# Fitting a nanobody to the helical face of an HPt domain

The site on this HPt domain-containing protein from Methylobacteriaceae posed a problem of mixed chemistry. Its helices displayed leucines, valines and a phenylalanine beside a stretch of small residues, with acidic groups and an arginine nearby. A binder had to cover the nonpolar surface without stripping water from charges it could not pair.

Target sequence: MNELAAAEPGFTPSAVFDADALTELEGLFGRPRLMDLLGVLDREIVLRLDPPADESAQLARDAHVLVSSSGALAFGDLSSACSALEQACLRGGDIAAQLGTAVHAARHARLAIATLRGV

Starting nanobody: QLQLVESGGGLVQAGGSMRLSCAASGSISNNWMGWHRQAPGKQRELVAAIAGSIIYYDDSVKGRFTISRDNTKNTVYLQMNSLKVEDTAVYYCARFPITGLRMTVYWGQGTQVTVSS

Folding the sequences together gives this model.
Amino acid sequence: MNELAAAEPGFTPSAVFDADALTELEGLFGRPRLMDLLGVLDREIVLRLDPPADESAQLARDAHVLVSSSGALAFGDLSSACSALEQACLRGGDIAAQLGTAVHAARHARLAIATLRGV
Amino acid sequence: QLQLVESGGGLVQAGGSMRLSCAASGSISNNWMGWHRQAPGKQRELVAAIAGSIIYYDDSVKGRFTISRDNTKNTVYLQMNSLKVEDTAVYYCARFPITGLRMTVYWGQGTQVTVSS
């Protein structure tokens, strides 16, 4: 509880990315290559969510890919939003609401990627 | 406890091809999977890694090596083409976390690749 759940007033919002995780990935891949991989994620976001697929089956597959790709580069908010979207598609949940959340997380991720890459 | 078992190494002439396999005892779907190599007198180096649709290659192998996976078999592959003598090394399969807060790397025992001129 408390100090606490994401829903309460006064909580710090989740970070768009985990900076410590990105620093470890930078050590593993080197900075120029990490910037290239962030570029790949940016292009994957565009391909799959801008615009999103009309059919729920394709949207579920696109969301599924983004769960892993965004998670691999420490973009946890986008990864979680895509996981919820995938579940809504597969189980008949509120696709419109979860798509809205995923598109919002995607916009923040793309802004962060642009900043990290210096573009 | 995850176990990684490499296979496919051996002796090959320069210019040849070889495919390494790494069978994992558990799911590989949500982790970085990679291949490292260690040549005599050198430090172990990351050669290729894959997570989701994100793939890394070291510059020395880009265009010649291809990493891939089959999640239904929990297996990662390294297809090595246009092999050079400098590719001679012990190749290790590795799994490492998606979040890097604590890099606990699981290693296989390694498989020797020897490229002769």

All structures and outcomes were computed predictions, and none was confirmed by experiment. Residues are numbered sequentially along each chain, not by an antibody scheme.

Initially, the binder's CDR1 lay against target Phe29 and Ala72, CDR2 reached from Phe29 to Ser69 and Leu73, and CDR3 met Glu24, Leu28, Gly71 and Ala72. Binder Asp59, in the framework, formed a salt bridge with target Arg33. Each variant was made from the best binder so far, called the working design, and compared with it. Only improvements were carried forward.

## 1. I54G

I54G, compared with the starting design, produced far looser predicted binding. In CDR2, Ile54 had nestled among target Leu37, Val40, Leu41, Ser69 and Leu73. With glycine, no reliable pose emerged, probably because nothing filled this largely hydrophobic patch.

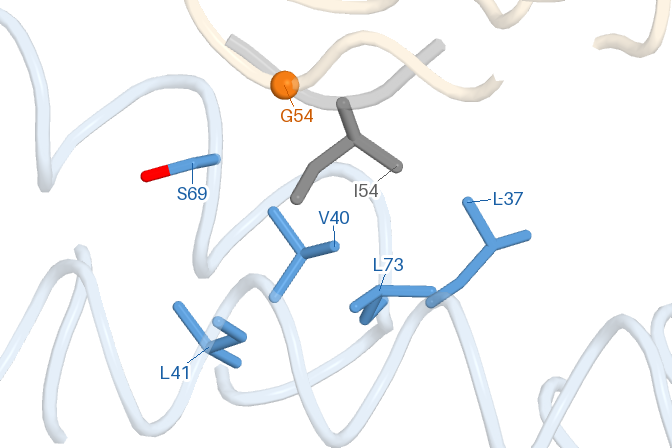
I54G, with the old side chain gray, the new residue orange, and target Leu37, Val40, Leu41, Ser69 and Leu73 blue. In every panel, a dashed line is a polar contact in that particular model; the description keeps to bonds found in a majority of the models.

## 2. I54K

Following I54K, the modelled complex was far less stable, and the binder again could not be placed with confidence. Lysine offered a long carbon chain, but its charged tip presumably suited the target's leucines poorly.

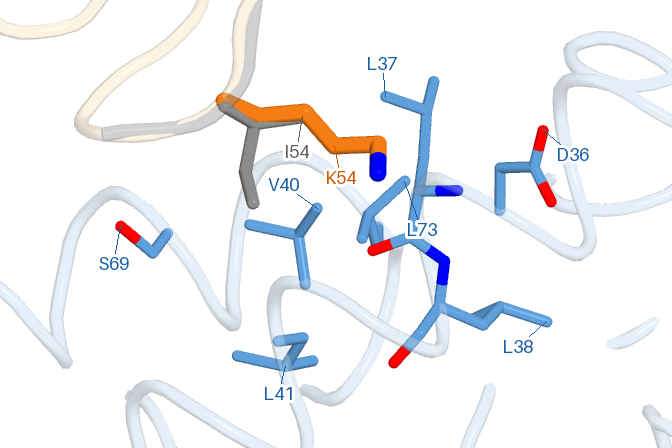
I54K laid onto the earlier pose, near target Asp36, Leu37, Val40, Leu41 and Leu73.

## 3. G100S

G100S left predicted binding essentially unchanged. Gly100 in CDR3 had only grazed target Glu24, and serine found no lasting partner. Elsewhere, binder Ser53 gained packing and a hydrogen bond with target Glu44, without evident benefit.

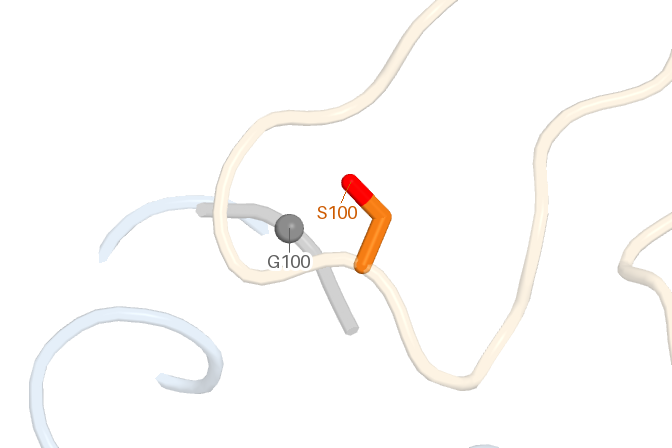
G100S, with the old binder laid onto the new pose and no target residue near enough to draw.

## 4. N31Y+S53A+Y56F+I98L

The predicted effect of N31Y+S53A+Y56F+I98L was stronger binding, and this became the working design. Binder Ala53 gave up a side-chain hydrogen bond to target Ser69, kept the backbone one and packed against Glu44. Leu98 in CDR3 added target Ser68 to the existing Gly71 and Ala72 contacts. Phe56 still lay against target Phe29 and Arg33, while position 31 remained unengaged. Better nonpolar fit was a plausible cause, but no single mutation could be credited.

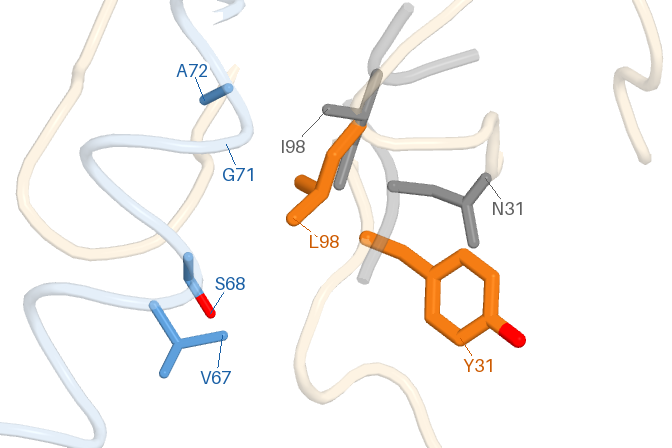
I98L and N31Y, with target Val67, Ser68, Gly71 and Ala72.

## 5. W32Y+A51S+A53G+I54S

The W32Y+A51S+A53G+I54S variant was dropped, being predicted to bind far worse. It had no dependable pose. Binder Trp32 had rested on target Phe29 and Ala72, hydrogen bonding to the latter's backbone, while Ala53 had met target Glu44 and Ala51 had made only light contact. A small polar residue in place of Ile54 was a likely culprit, though the other mutations may have contributed.

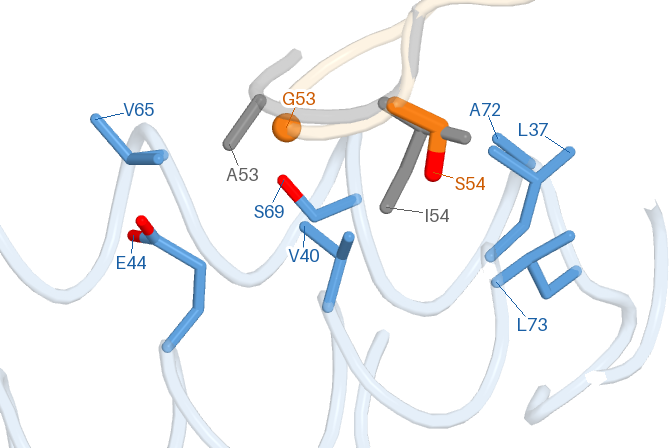
I54S and A53G laid onto the earlier pose, near target Leu37, Val40, Glu44, Ser69 and Leu73.

## 6. F56Y+T99S+L101G+V105E

F56Y+T99S+L101G+V105E, set against the working design, gave roughly equivalent computed binding. Tyr56 kept the packing against target Phe29 and Arg33, suggesting that either ring could serve. In CDR3, Gly101 gained a backbone hydrogen bond to target Glu24, Ser99 lost a faint contact with target Gly71, and Glu105 had no steady partner.

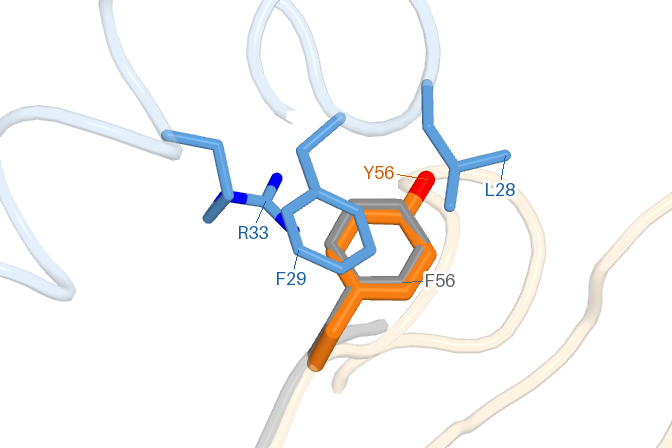
F56Y beside target Leu28, Phe29 and Arg33.

## 7. L101G+R102K

After L101G+R102K, the predicted complex was about equally stable. Both CDR3 positions merely brushed target Glu24 before and after, so little packing seemed at stake, and lysine preserved the positive charge.

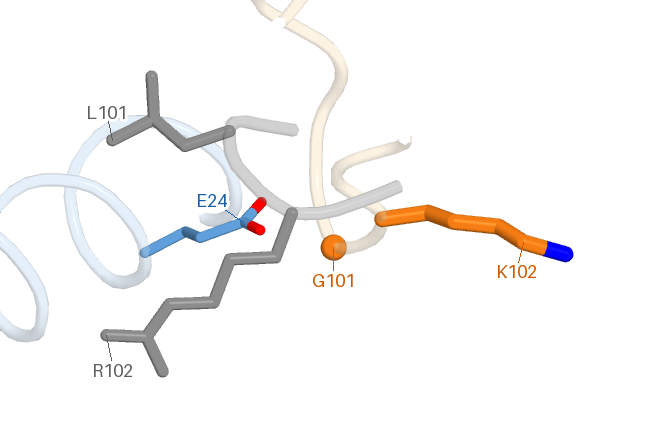
L101G and R102K near target Glu24, with the old binder laid onto the new pose.

## 8. L98D

L98D weakened predicted binding. Leu98 had covered target Ser68, Gly71 and Ala72, whereas aspartate held no steady contact. These small, uncharged residues probably offered a carboxylate too little in exchange for its water.

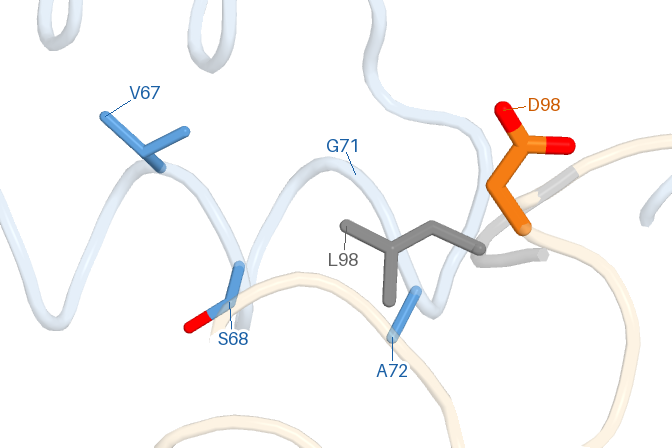
L98D with target Val67, Ser68, Gly71 and Ala72.

## 9. W32L+I55V+F56L+L98I

The expected effect of W32L+I55V+F56L+L98I was much weaker binding. The pose shifted. Leu32 met target Leu25 and Phe29 but could not donate tryptophan's hydrogen bond to Ala72. Leu56 left target Phe29, keeping Arg33 and adding Asp36 and Leu37. Ile98 made only glancing contacts, and Val55 no steady ones. A new salt bridge from binder Asp58 to target Arg33 did not compensate, perhaps because two aromatic surfaces had gone.

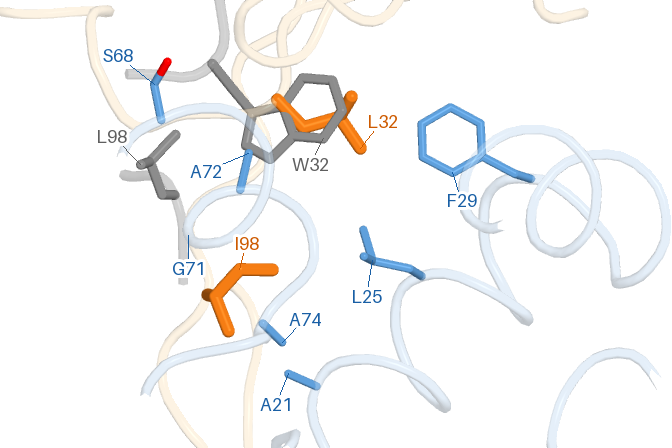
W32L and L98I with target Ala21, Leu25, Phe29, Gly71 and Ala72.

## 10. L101G+V105Y

The L101G+V105Y variant was predicted to bind better and was kept as the working design. Gly101 lightly touched target Asp18 and Ala21 as well as Glu24, and Tyr105 just reached target Leu28, which valine had not. Because L101G had brought no gain in two other combinations, tyrosine or the pairing seemed responsible, although such faint contacts explained little.

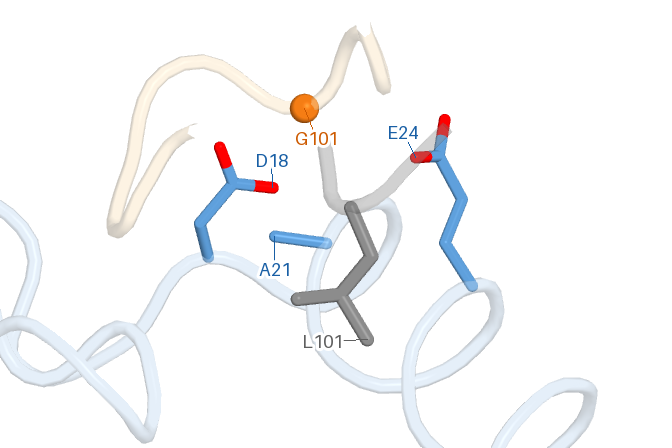
L101G near target Asp18, Ala21 and Glu24, with the old binder laid onto the new pose.

## 11. G52V+M103W

G52V+M103W produced far looser modelled binding than the working design. Both larger residues gained packing, Val52 against target Ser68 and Trp103 against target Ala21 and Leu25 in addition to Glu24. However, binder Ala53 lost its hold on target Glu44 and Ser69, and binder Asn30 lost a hydrogen bond to target Ser68. The added bulk may have displaced these neighbouring interactions.

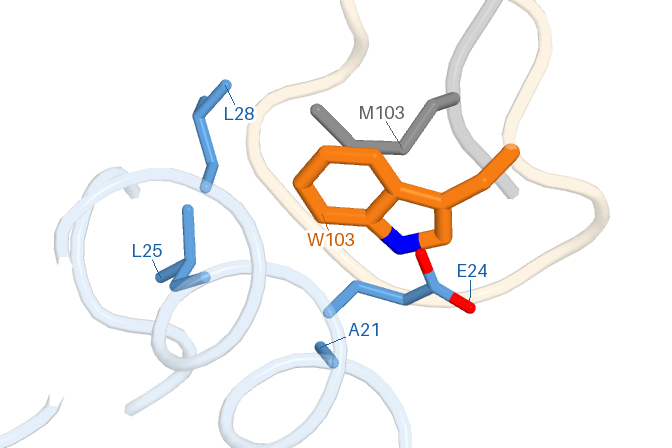
M103W with target Ala21, Glu24, Leu25 and Leu28.

## 12. M103L

Following M103L, the computed complex was more stable, and the mutation joined the working design. Methionine had packed against target Glu24. Leucine kept that contact, added a backbone hydrogen bond to it, and engaged target Leu25 and Leu28. Its compact branch apparently fitted this helix well enough to outweigh binder Leu98 slipping off target Ala72.

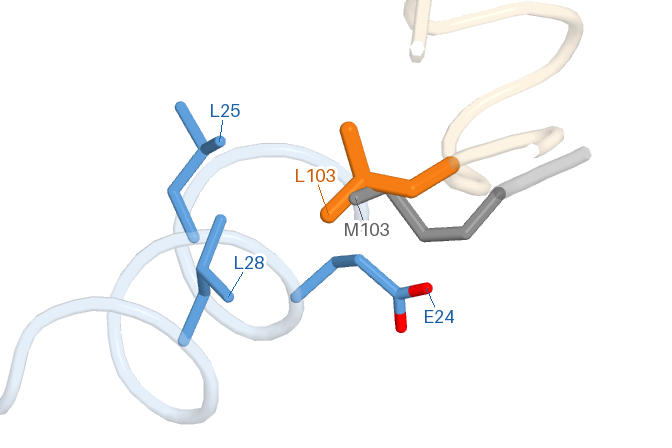
M103L with target Glu24, Leu25 and Leu28.

## 13. S29E+A51G+F96A+Y105Q

S29E+A51G+F96A+Y105Q weakened modelled binding. Binder Glu29 traded a backbone hydrogen bond to target Ser68 for packing and a hydrogen bond with His64, and binder Asn30 also let go of Ser68. Gly51 remained marginal. Ala96 and Gln105 both lost contact with target Leu28, so uncovering that leucine plausibly contributed to the decline.

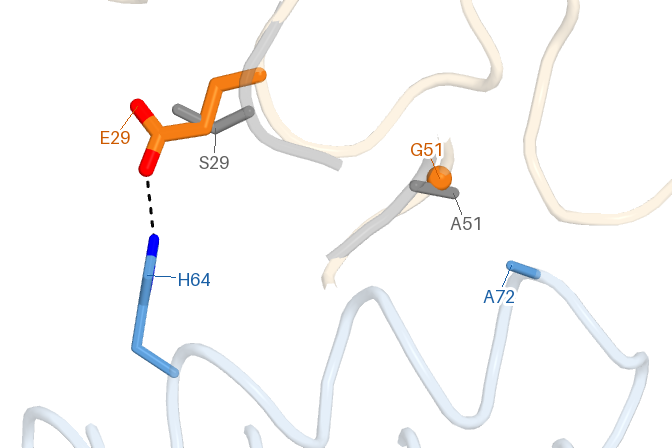
A51G and S29E with target His64 and Ala72.

## 14. F56L

The predicted consequence of F56L was much weaker binding. Leucine still contacted target Phe29 and Arg33 and even added Leu37, so the contacts alone did not explain the loss. A flat aromatic ring probably paired with the target's phenyl and guanidinium groups in a way that an aliphatic branch could not.

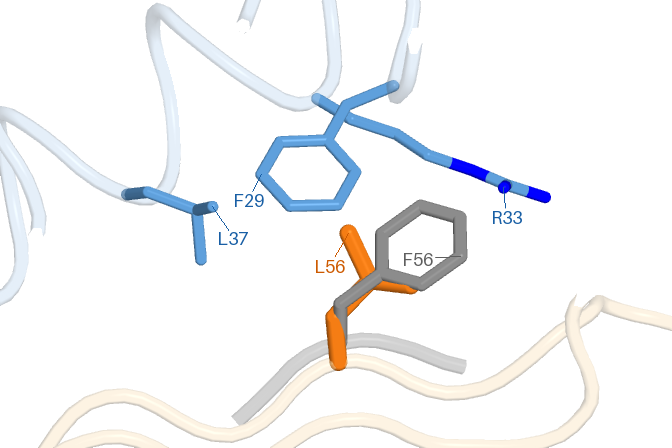
F56L with target Phe29, Arg33 and Leu37.

## 15. A53S+G101L

The A53S+G101L variant was set aside, with far worse predicted binding. Both mutations restored starting residues. Ser53 added hydrogen bonds to target Glu44 and Ser69, but Leu101 lost glycine's light contacts around target Ala21. Binder Leu98 moved from target Ala21 and Leu25 to Gly71 and Ala72, and binder Leu103 stopped packing against target Glu24. A rearranged CDR3 may have been the cost, though neither reversion was tested alone.

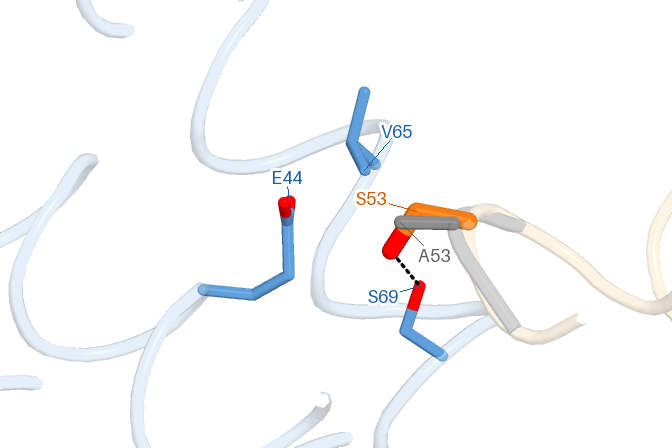
A53S with target Glu44, Val65 and Ser69.

## 16. N30D+F56Y+L98I+Y105D

Relative to the working design, N30D+F56Y+L98I+Y105D gave far looser computed binding. Asp30 lost the hydrogen bond to target Ser68, and Asp105 no longer reached target Leu28. Ile98 kept target Leu25 but exchanged Ala21 and Ala74 for Ala72, while Tyr56 retained its partners. The added negative charges may also have been unwelcome near this acidic surface.

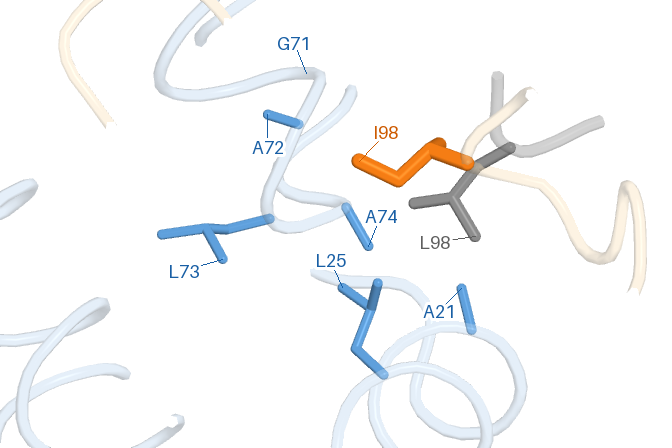
L98I with target Ala21, Leu25, Ala72 and Ala74.

## 17. I54L+G101D

After I54L+G101D, the modelled complex was less stable. Leu54 kept most of isoleucine's contacts but missed target Leu41. Asp101 made no steady contact where glycine had skimmed target Asp18, Asp20, Ala21 and Glu24, and binder Leu103 lost its grip on Glu24. Altered branching, charge repulsion or both could have been responsible.

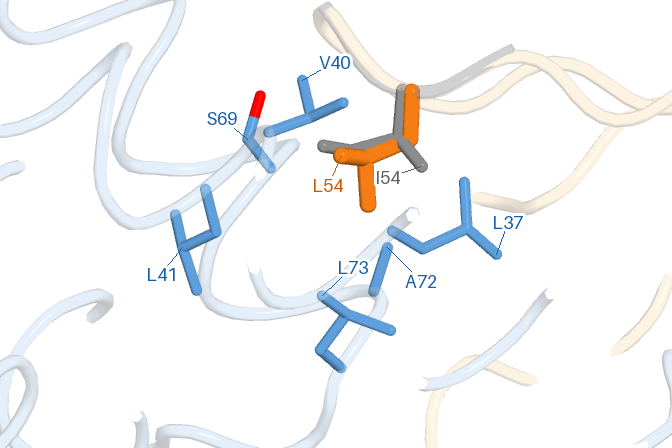
I54L among target Leu37, Val40, Leu41, Ser69 and Leu73.

## 18. I54S+L103A

I54S+L103A greatly weakened predicted binding. Ser54 only grazed target Leu37, Ser69 and Leu73. Ala103 kept the backbone hydrogen bond to target Glu24 but lost the packing against Glu24, Leu25 and Leu28. Both side chains appeared too short to cover their nonpolar patches.

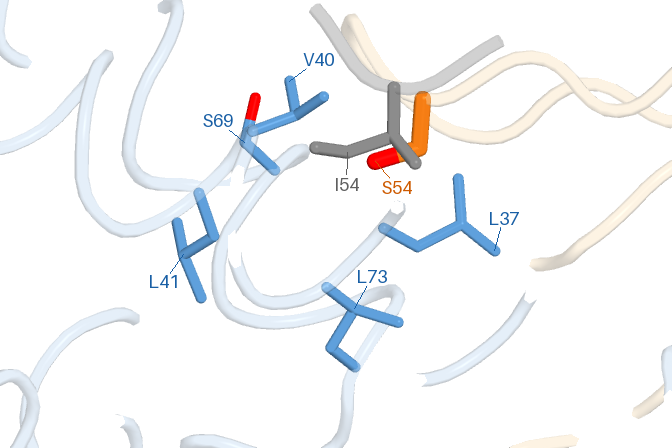
I54S with target Leu37, Val40, Leu41, Ser69 and Leu73.

## 19. I54M+G101F

The expected effect of I54M+G101F was weaker binding. Met54 reached the same target residues as isoleucine, while Phe101 lost glycine's light contacts. Methionine's flexibility or the bulk at position 101 may have carried a penalty, but the contacts did not settle which.

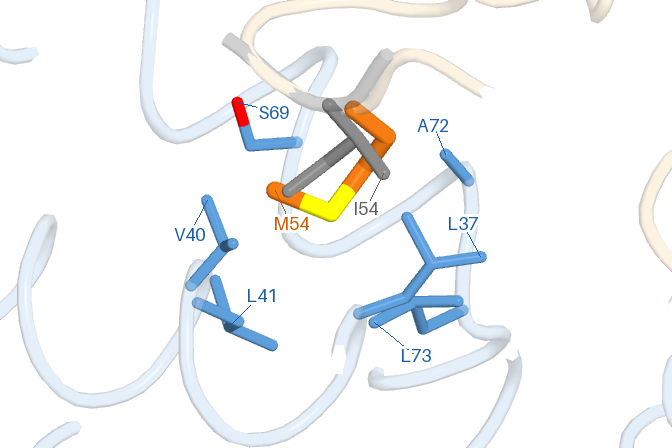
I54M among target Leu37, Val40, Leu41, Ser69 and Leu73.

## The final design and what the target favored

The best design was variant 12, which carried N31Y+S53A+Y56F+I98L+L101G+M103L+V105Y. It was predicted to bind far better than the starting nanobody, through a confidently modelled interface.

Final sequence: QLQLVESGGGLVQAGGSMRLSCAASGSISNYWMGWHRQAPGKQRELVAAIAGAIIFYDDSVKGRFTISRDNTKNTVYLQMNSLKVEDTAVYYCARFPLTGGRLTYYWGQGTQVTVSS

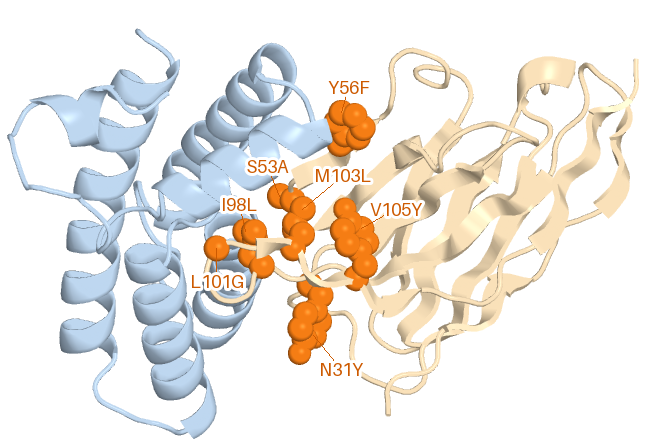
The final complex, with the target pale blue, the binder pale orange and side chains that differ from the start as orange spheres.

The predictions favored closely fitted nonpolar side chains. In CDR2, they preferred isoleucine at 54, against target Leu37, Val40, Leu41 and Leu73, and an aromatic ring at 56, against target Phe29 and Arg33. In CDR3, they favored leucine at 103, along target Glu24, Leu25 and Leu28, and leucine at 98, which finished against target Ala21, Leu25 and Ala74. Evidence from combined mutations also supported binder Trp32 on target Phe29 and Ala72, aromatic residues at 96 and 105 near target Leu28, and small residues at 52, 53 and 101. Around this core, the binder kept hydrogen bonds to target Glu24, Ser68 and Ser69 and a salt bridge to target Arg33.

The predictions argued against shrinking or charging binder position 54, removing the ring at 56 and placing an acid at 98. Less directly, they disfavored bulk at 52 or 101 and a very large or very small residue at 103. Extra contacts alone were no guide to improvement, particularly when they came with the loss of established ones.